# A Nanobody on a DUF6371 Domain: Charge and Packing at a Loop-Rich Site

## The two partners

The target was a DUF6371 domain-containing protein from a *Rikenellaceae* bacterium. The binder was a nanobody of 113 residues, numbered sequentially from its first residue.

Target sequence: MEQTLGGDSTYRRWLCRTYGVKEARRIYIDYLIGGINDHVIFWQVDIKGRVRTGKIMAYDEATGKRRKDGASFDWVHAVMRREGILPEGWELTQCLYGEHLLPQRPTSRVAVVEAAKTAHVGAILMPWMVWVAVDSMSGLTAERLRPLKGRDVVLFPDEGKGYQMWSEKIASIAAEVGFSYRVSSFMEGREQGADIADLKKEAE

Starting binder sequence: EVQLVESGGGVVQPGGSLRLSCVASRIINDENLDAWYRQTPGNQRDWLATIVSDTIKSYADSVKGRFTVSRDNAKNTVYLQMNSLRPEDTALYYCRDAIDDYWGQGTLVTVSS

Computed backbone of the complex, before any changes:
């Protein structure tokens, strides 16, 4: 992990161009964002600071959209397994993206989104909340959300199927884990500009 | 509980202007995400504009360049300035606290010759 921190990537350059170097640097430091071979690494670091894995992704520098070619996505633990460098007895246990930030701001509201990029943009534009991501469509589970016990949570699901799935699942998860929540419909029914990731800082 | 009250709607000719106001019972500050919507009968609410701060705003393409959202934190009020109004802008206009999902009751705008 440490050797990749702050590493350059198309995502880093997009973030700097879109939101400025100061905000991009803050996000890179806070979220422990890595980079290697023009790919960004979204490290999953738990509430005790333990590295669980990292999501390796490629983005288009000009648009900020995910690249979809065959080399645009991987997991750090999958790479390490193929290269035979995983420690003996190592087991995959994933956590929330940004989970390591939760203990640093124990009284802040927690914003939950699907994608790491959305969490970064939220943290830039609405920094009074702690932004975390489930980092997969299937990641909204009681196990993943366990660290939110006792928190005041706002979920910002993706429009459409994301909103429907999260709205149907969250009540039982919140009851099992023990947190208060609201599901924001902010992104629902929009053509554009509705997604938190589509909000932009205007030039001054 | 948050109450949002819209005002400033009315009847205006095409090409005219109106300013809508939304007064909140909560403190309005830079820790909120406020938005404007409109709705015609039988249709879902359409998003128009969002404001986080004086420098962080977004607009639907249908209103960009004609509508401006602003906020006066001292008055707990969000505004929508609507210029170059068209008959297609006739609708019930709502403000919204987009983080906590509170809605106002709406104010009617009619653009008609």
């Amino acid at each position: 992990m440490e050797q990749t921190l702050g590493g350059d990537s198309t995502y880093r350059r997009w973030l700097c161009r879109t939101y400025g170097v100061k905000e991009a640097r803050r996000i890179y430091i806070d979220y422990l964002i890595g980079g290697i071979n023009d790919h960004v690494i979204f490290w999953q670091v738990d509430i005790k600071g333990r590295v669980r894995t990292g999501k390796i992704m490629a983005y288009d520098e000009a648009t900020g959209k995910r690249r979809k070619d065959g080399a645009s996505f991987d997991w750090v633990h999958a790479v390490m397994r193929r290269e035979g460098i995983l420690p003996e007895g190592w087991e995959l246990t994933q956590c929330l993206y940004g989970e390591h930030l939760l203990p640093q701001r124990p009284t802040s509201r927690v914003a939950v989104v699907e994608a790491a990029k959305t969490a970064h943009v939220g943290a830039i534009l609405m920094p009074w909340m702690v932004w975390v991501a489930v980092d997969s469509m299937s990641g909204l589970t009681a196990e993943r959300l366990r660290p939110l016990k006792g928190r005041d949570v706002v979920l910002f699901p993706d429009e459409g199927k994301g909103y429907q799935m999260w709205s149907e699942k969250i009540a039982s998860i919140a009851a099992e884990v023990g947190f208060s929540y609201r599901v924001s419909s902010f992104m629902e029914g929009r053509e554009q500009g509705a997604d938190i990731a589509d909000l932009k800082k205007e030039a001054e | 509980e948050v109450q949002l009250v819209e005002s400033g709607g009315g009847v205006v000719q095409p090409g005219g202007s109106l300013r809508l106001s939304c007064v909140a019972s909560r403190i309005i500050n830079d820790e909120n995400l406020d938005a404007w919507y409109r709705q015609t009968p039988g249709n879902q609410r359409d998003w128009l504009a969002t404001i986080v701060s004086d420098t962080i705003k977004s607009y639907a393409d249908s209103v960009k360049g004609r509508f401006t959202v602003s906020r006066d934190n001292a008055k707990n009020t969000v505004y929508l300035q609507m210029n170059s109004l068209r008959p297609e802008d006739t609708a019930l206009y709502y403000c919204r606290d987009a983080i906590d999902d509170y809605w106002g009751q709406g104010t009617l705008v009619t653009v008609s010759s």

Structures and outcomes alike were computed by a prediction model, not measured, and real binding may differ.

## The site

The target's site was built mostly from loops. It combined nonpolar residues (Leu125, Met126, Trp128, Val154, Phe186, Leu199) with basic ones (Arg109, Arg182, Arg190, Lys200, Lys201) and acidic ones (Glu188, Glu202, Glu204). In the starting model, the binder's CDR1 lay against Trp128, Met126 and Phe186, and its CDR2 ran from Leu125 to Glu204. Its CDR3 reached Val154, Arg182 and the Ser184–Phe186 stretch, while framework residues Tyr37 and Trp47 covered Arg190.

Each trial below altered the template, meaning the best design up to that point.

## CDR3 and the tip of CDR2

**Trial 1.** V52I/Y59K/R96K/D100E, when placed in the template, was predicted to shift binding unfavorably. In the template, the binder's Val52 packed on the target's Trp128, and Arg96 hydrogen-bonded to Ser185 and packed on Phe186. Asp100 formed salt bridges with the target's Arg109 and Arg182; Tyr59 had no steady contact. The variant's pose was too uncertain to read. Both CDR3 mutations kept their charge, so side-chain size may have mattered there, but the four changes cannot be separated. The template stayed as it was.

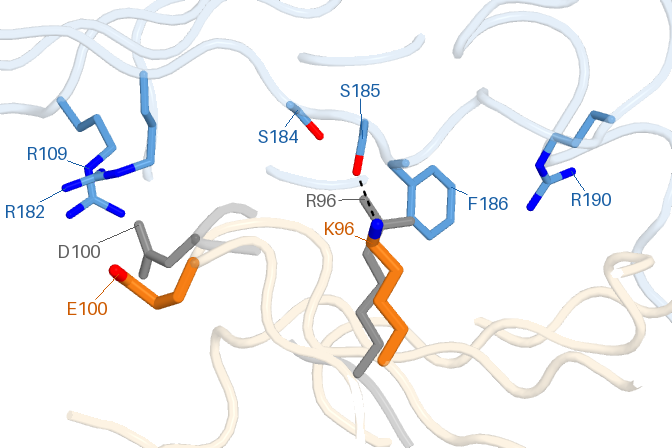
Close-up of R96K and D100E, with the old side chains gray, the new ones orange and the target's residues blue, including Arg109, Arg182, Ser185 and Phe186. In every panel, a dashed line is a polar contact in that particular model; the text follows the consensus of the predictions, so the two can differ.

**Trial 2.** From what the model said, T55E/I99Q likely diminished binding. The template's Thr55, in CDR2, shared a backbone-to-backbone hydrogen bond with the target's Glu202 and packed on Glu204. Its Ile99, in CDR3, packed on the target's Val154. No reliable pose showed the replacements, but Glu55 probably brought negative charge toward two acidic target residues, and Gln99 offered a polar group to a nonpolar one. Neither mutation was kept.

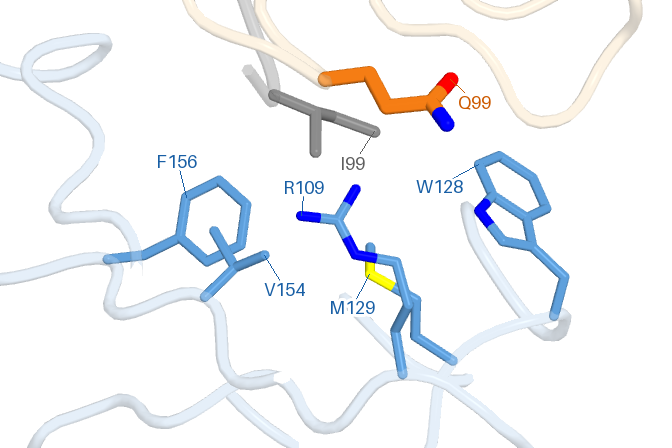
Close-up of I99Q, laid onto the earlier design's pose, near the target's Val154, Phe156 and Met129.

**Trial 3.** Carrying T55R/I56V, the modelled complex with the target appeared more stable than the template. Arg55 kept the backbone-to-backbone hydrogen bond with the target's Glu202 but lost the packing on Glu204. Val56 packed on the target's Leu125 and Lys201, just as Ile56 had. A positive side chain near Glu202 and Glu204 probably suited this acidic patch, although the model showed no salt bridge. Arg55 and Val56 passed into the template.

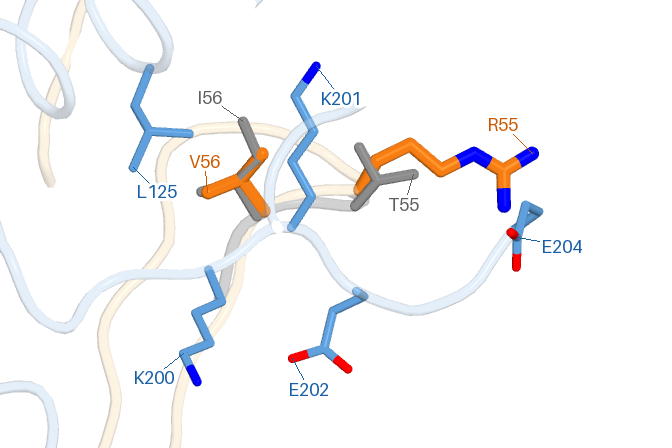
Close-up of T55R and I56V beside the target's Leu125, Lys201, Glu202 and Glu204.

## CDR2 and the two ends of CDR3

**Trial 4.** Bottom line on K57N/Y102F: much poorer predicted binding. The binder's Lys57, in CDR2, had only grazed the target's Lys200 and Glu202, whereas Tyr102, late in CDR3, hydrogen-bonded to Arg182. The new contacts could not be read with confidence. Phenylalanine lacks tyrosine's hydroxyl, so the bond to Arg182 was probably lost, though K57N may have contributed. The template kept Lys57 and Tyr102.

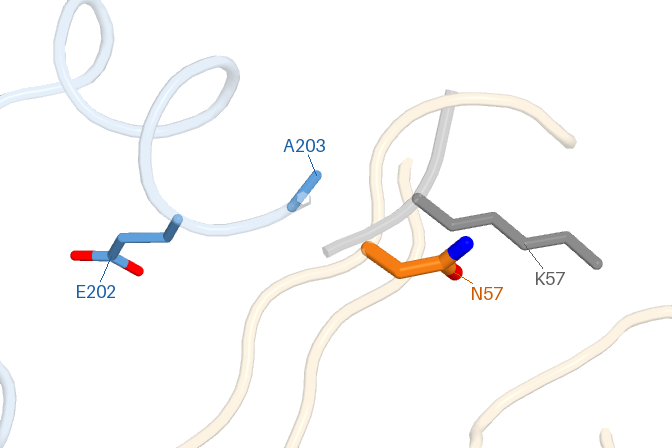
Close-up of K57N near the target's Glu202 and Ala203.

**Trial 5.** D34N/R55T/V56I/I99L appeared detrimental to binding, according to the prediction. Position 34, in CDR1, had no steady target contact before or after. Thr55 and Ile56, the starting residues, preserved the contacts of Arg55 and Val56 with the target's Glu202, Leu125 and Lys201. Leu99 left the target's Val154 for Met129 and Phe156. Losing the positive charge at 55 may have counted, but the mutations came together. None was carried forward.

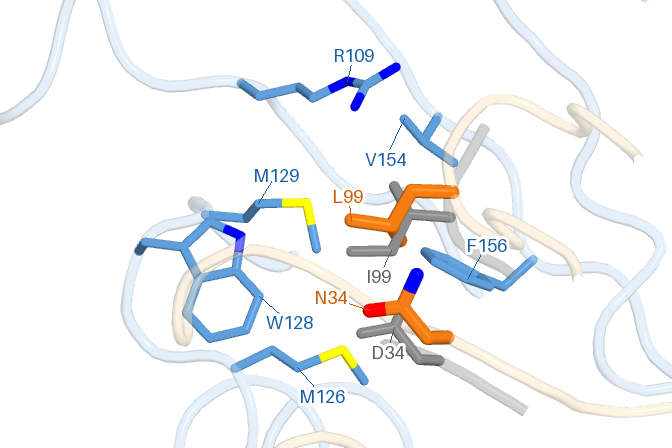
Close-up of D34N and I99L, with the target's Val154, Met129 and Phe156 among the residues drawn.

**Trial 6.** Introducing S53T/S58D/A98L/D101G into the binder increased its predicted affinity for the target. In CDR2, Ser58 had made only slight contact; Asp58 formed a salt bridge with the target's Arg190 and packed on Leu199, despite lying near the like-charged Asp198. In CDR3, Leu98 kept Ala98's backbone hydrogen bond to the target's Ser184, added one with the backbone of Ser185, and still packed on Phe186. Gly101 gave up Asp101's hydrogen bonds to Ser185, and Thr53 touched nothing steadily. The new charge pair probably helped, but the model did not isolate it. All four mutations entered the template.

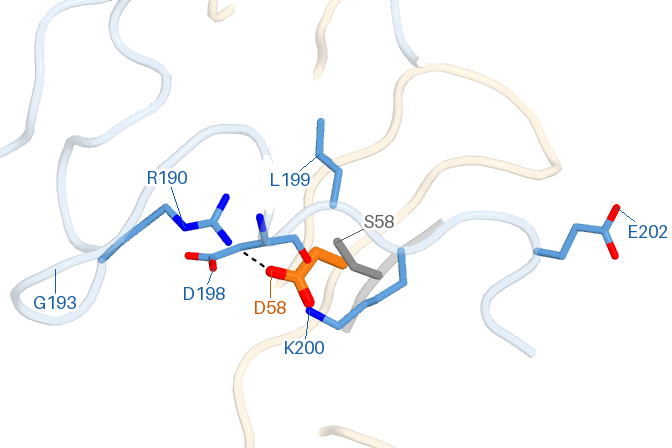
Close-up of S58D beside the target's Arg190, Asp198 and Leu199.

## CDR1, position 58 and the base of CDR2

**Trial 7.** D30T/G101Q, when placed in the template, was predicted to leave binding about where it was. Asp30, in CDR1, had lightly touched the target's Trp128; Thr30 did not. In CDR3, Gln101 gained a side-chain hydrogen bond to the backbone of the target's Val183, where Gly101 had barely met Ser185. Nearby, Asp100 regained a salt bridge with the target's Arg109 but lost its packing on Arg182. Gains and losses may have offset one another. The template retained Asp30 and Gly101.

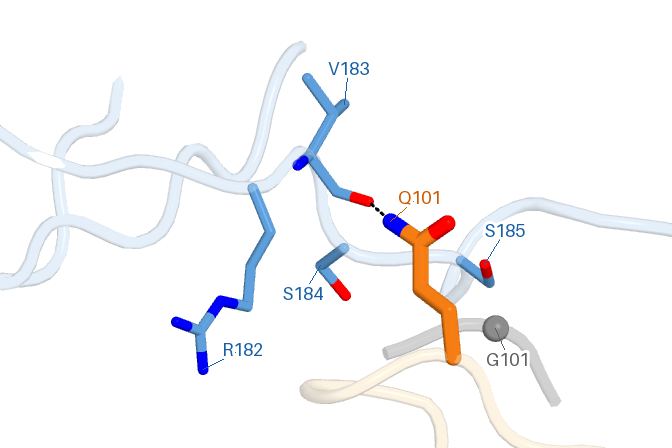
Close-up of G101Q near the target's Arg182, Val183, Ser184 and Ser185.

**Trial 8.** From what the model said, D58M/Y59H likely diminished binding by a wide margin. Met58 packed on the target's Phe186 and Leu199 but lost Asp58's salt bridge with Arg190. His59 gained a hydrogen bond to the target's Glu202, where Tyr59 had made no steady contact. The binder's Thr50 and Val52 also came away from Leu199. Uncharged methionine could not replace the ionic pairing, a likely part of the loss. Asp58 and Tyr59 remained.

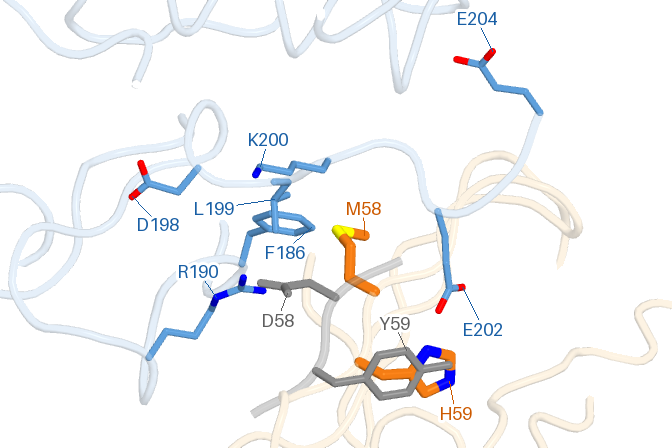
Close-up of D58M and Y59H, with the target's Phe186, Arg190, Leu199 and Glu202 among the residues drawn.

**Trial 9.** Carrying E31D/V56M, the modelled complex with the target appeared far less stable than the template. In CDR1, Glu31 had packed on the target's Trp128; Asp31 instead formed a salt bridge with Arg109. In CDR2, Met56 kept Val56's packing on the target's Leu125 and Lys201 but exchanged Leu199 for Lys200. The binder's Lys57 even gained a salt bridge with Glu202. These contacts do not explain so large a drop. Both mutations were dropped.

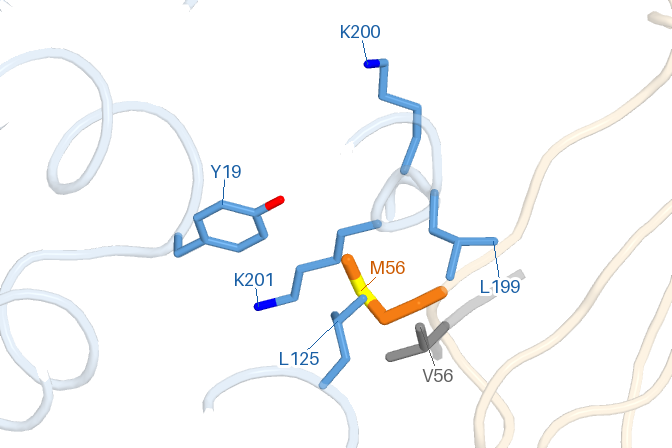
Close-up of V56M near the target's Leu125, Leu199, Lys200 and Lys201.

**Trial 10.** Bottom line on N32M/D58I: poorer predicted binding. Met32, in CDR1, grazed the target's Trp128 much as Asn32 had. Ile58 held on to the target's Leu199 but lost the salt bridge with Arg190, while the binder's Val52 lost both Trp128 and Leu199. Asp100 gained a salt bridge with the target's Arg109. The missing charge at 58 offers a plausible reason. The template again stood unchanged.

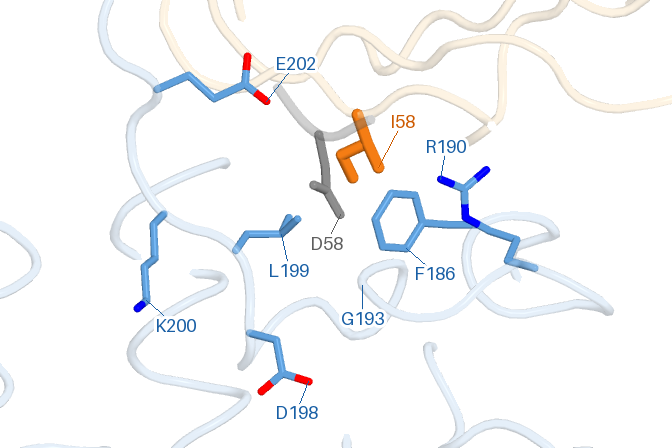
Close-up of D58I beside the target's Arg190, Asp198 and Leu199.

**Trial 11.** D58R/I99L appeared strongly detrimental to binding, according to the prediction. The template's Asp58 paired with the target's Arg190, and its Ile99 packed on Val154. No trustworthy pose showed what Arg58 and Leu99 did instead. Arg58 probably set positive charge against the target's Arg190 where opposite charges had met, though I99L may have added to the loss. Neither was adopted.

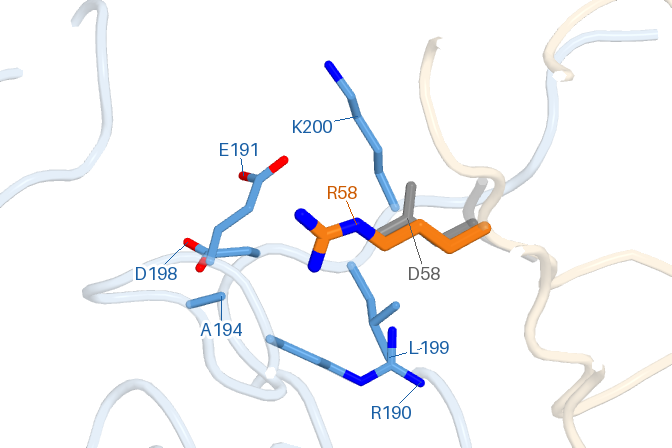
Close-up of D58R near the target's Arg190, Glu191 and Asp198.

**Trial 12.** Introducing E31D/K57R into the binder decreased its predicted affinity for the target. Asp31 again traded packing on the target's Trp128 for a salt bridge with Arg109. Arg57 formed a salt bridge with the target's Glu202, but Lys57's backbone-to-backbone hydrogen bond with Lys200 disappeared. So did the one between the binder's Arg55 and the target's Glu202, a loss that may have outweighed the new ionic contacts. Glu31 and Lys57 stayed in the template.

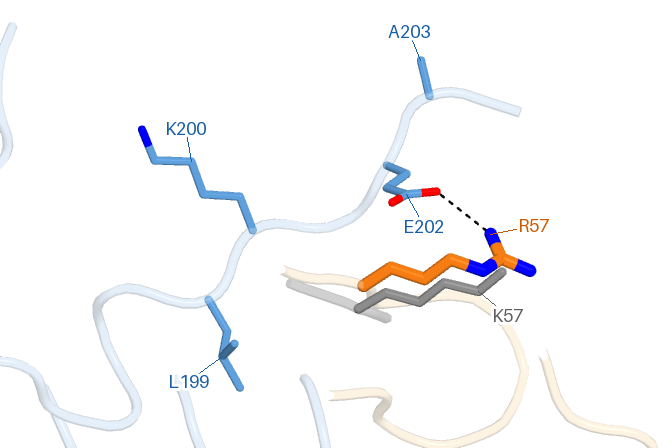
Close-up of K57R near the target's Leu199, Lys200 and Glu202.

## Beneath CDR1 and around the CDR2 tip

**Trial 13.** D34F/D54E, when placed in the template, was predicted to shift binding favorably. Neither Asp34 in CDR1 nor Phe34 touched the target steadily, and Glu54 in CDR2 only grazed the target's Glu202, which Asp54 had not. Elsewhere, the binder's Asp30 packed on the target's Trp128, Leu33 on Met126, and Thr50 hydrogen-bonded to Arg190, while several CDR2 contacts with Leu199 were lost. The benefit was probably indirect, and its source is unresolved. Phe34 and Glu54 joined the template.

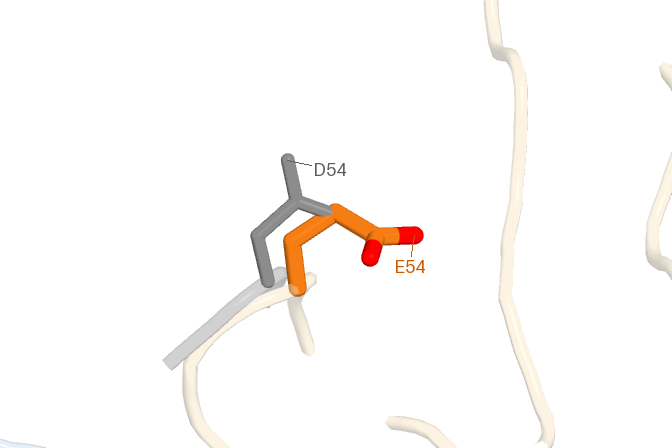
Close-up of D54E, with no target residue close enough to be drawn.

**Trial 14.** From what the model said, E54D/I99M likely diminished binding. Asp54 grazed the target's Glu202 as Glu54 had. Met99 kept Ile99's packing on the target's Val154 and Arg182 and added Arg109. The binder's Glu31 also gained a salt bridge with Arg109. With contacts mostly kept or gained, the model's picture does not account for the decline. The template kept Glu54 and Ile99.

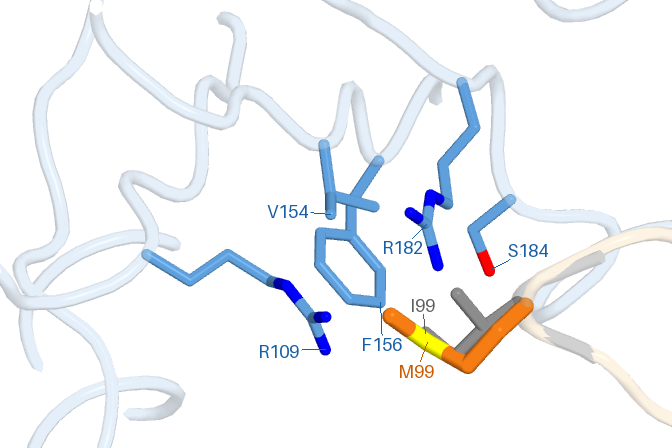
Close-up of I99M near the target's Arg109, Val154 and Arg182.

**Trial 15.** Carrying D30I/E54R/R55Y/D100Q, the modelled complex with the target appeared less stable than the template. Ile30 still packed on the target's Trp128, and Tyr55 kept Arg55's contacts with Glu202 and Glu204. Arg54 lost the faint contact with Glu202. In CDR3, Gln100 only brushed the target's Arg182, where Asp100 had formed a salt bridge. Glutamine carries no charge, which probably contributed, but four mutations were in play. All were set aside.

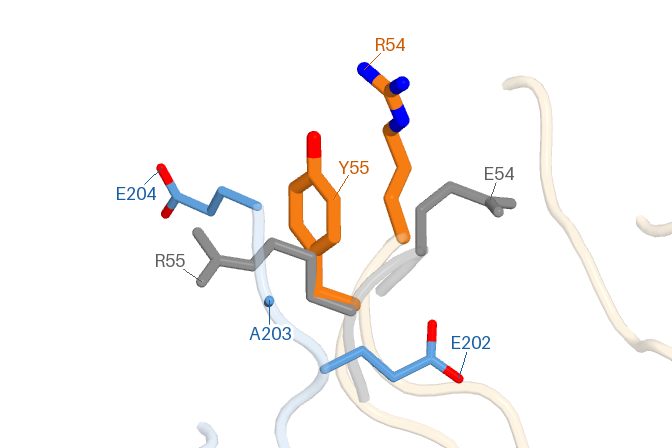
Close-up of E54R and R55Y near the target's Glu202, Ala203 and Glu204.

**Trial 16.** Bottom line on R55K/R96W: poorer predicted binding. Lys55 kept the backbone-to-backbone hydrogen bond with the target's Glu202 but lost Arg55's packing on Glu204. In CDR3, Arg96 had formed a salt bridge with the target's Glu188; Trp96 merely skimmed Ser185. Thr50 of the binder also lost its hydrogen bond to Arg190. Replacing a charged partner of Glu188 with a neutral one probably hurt. Both arginines remained.

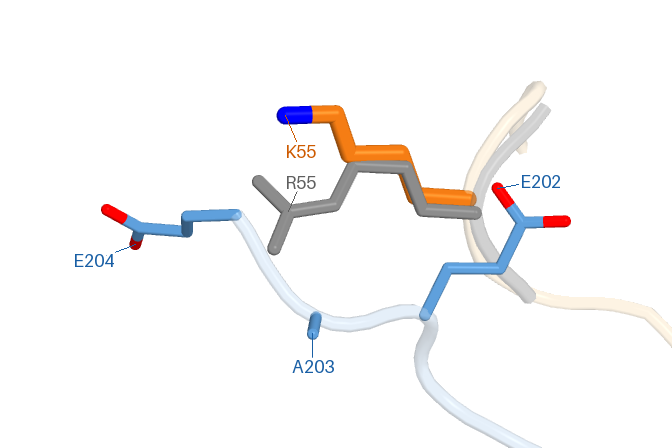
Close-up of R55K near the target's Glu202, Ala203 and Glu204.

**Trial 17.** L33V/D97E appeared detrimental to binding, according to the prediction. Leu33, in CDR1, had packed on the target's Met126, Phe156 and Phe186; Val33 reached only Phe186. In CDR3, Asp97's slight contact with the target's Ser185 vanished with Glu97. The smaller valine probably filled the nonpolar pocket less well, though D97E cannot be excluded. The template kept Leu33 and Asp97.

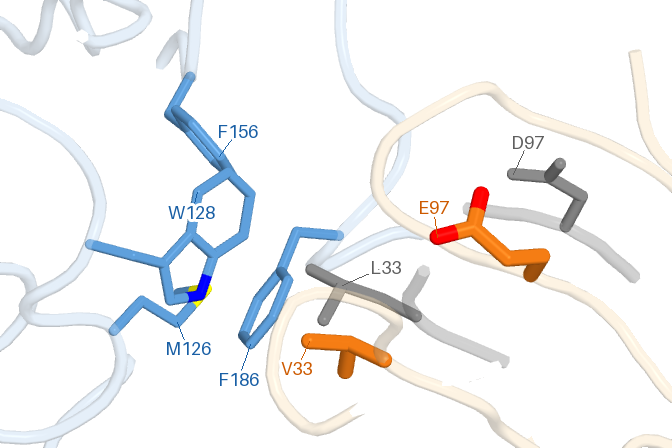
Close-up of L33V and D97E near the target's Met126, Trp128, Phe156 and Phe186.

## The finished interface

The best design was therefore the template from trial 13. It differed from the start by D34F/S53T/D54E/T55R/I56V/S58D/A98L/D101G and was predicted to bind far better, in a pose of moderate confidence.

Final binder sequence: EVQLVESGGGVVQPGGSLRLSCVASRIINDENLFAWYRQTPGNQRDWLATIVTERVKDYADSVKGRFTVSRDNAKNTVYLQMNSLRPEDTALYYCRDLIDGYWGQGTLVTVSS

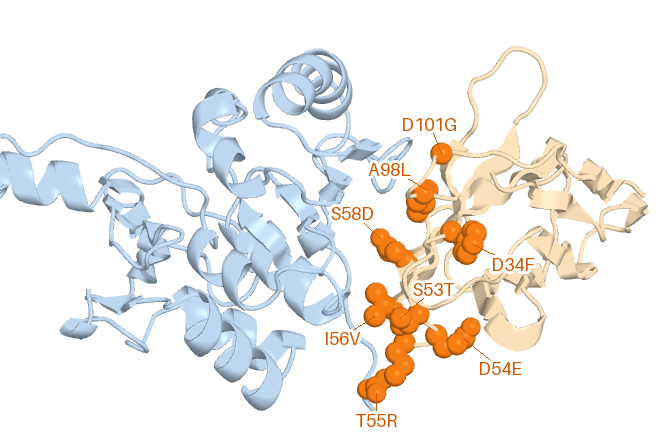
The whole final complex, with the target pale blue, the binder pale orange and the side chains that differ from the start shown as orange spheres.

## What this target wants from a binder

The predictions favored a binder that matched the target's alternating charge and nonpolar surface. Because every trial combined mutations, these lessons are tendencies, not isolated effects.

The clearest concerned position 58. An acidic Asp there paired with the target's Arg190, and methionine, isoleucine and arginine all accompanied predicted losses. Asp100 opposite Arg182 and Arg96 opposite Glu188 also looked worth keeping: even charge-preserving swaps there, made together, came with poorer predictions. Tyr102, with its hydroxyl, seemed to suit Arg182 as well.

At the CDR2 tip, the predictions favored Arg55 beside Glu202 and Glu204, and gave reason to avoid acidic residues there. Val56 suited the Leu125 side, and Lys57 was best left alone.

For nonpolar contacts, Leu33 suited Met126, Phe156 and Phe186, Leu98 suited Phe186, and Ile99 suited Val154. Glutamine, leucine and methionine at 99 all came with losses. Glu31 against Trp128 fared better than aspartate, despite the latter's salt bridge with Arg109. Phe34 and Glu54 belonged to a favored pair whose benefit the contacts leave unexplained.

A new contact was no guarantee of a better prediction. What the model favored was adding charge pairs and nonpolar packing while keeping those already in place.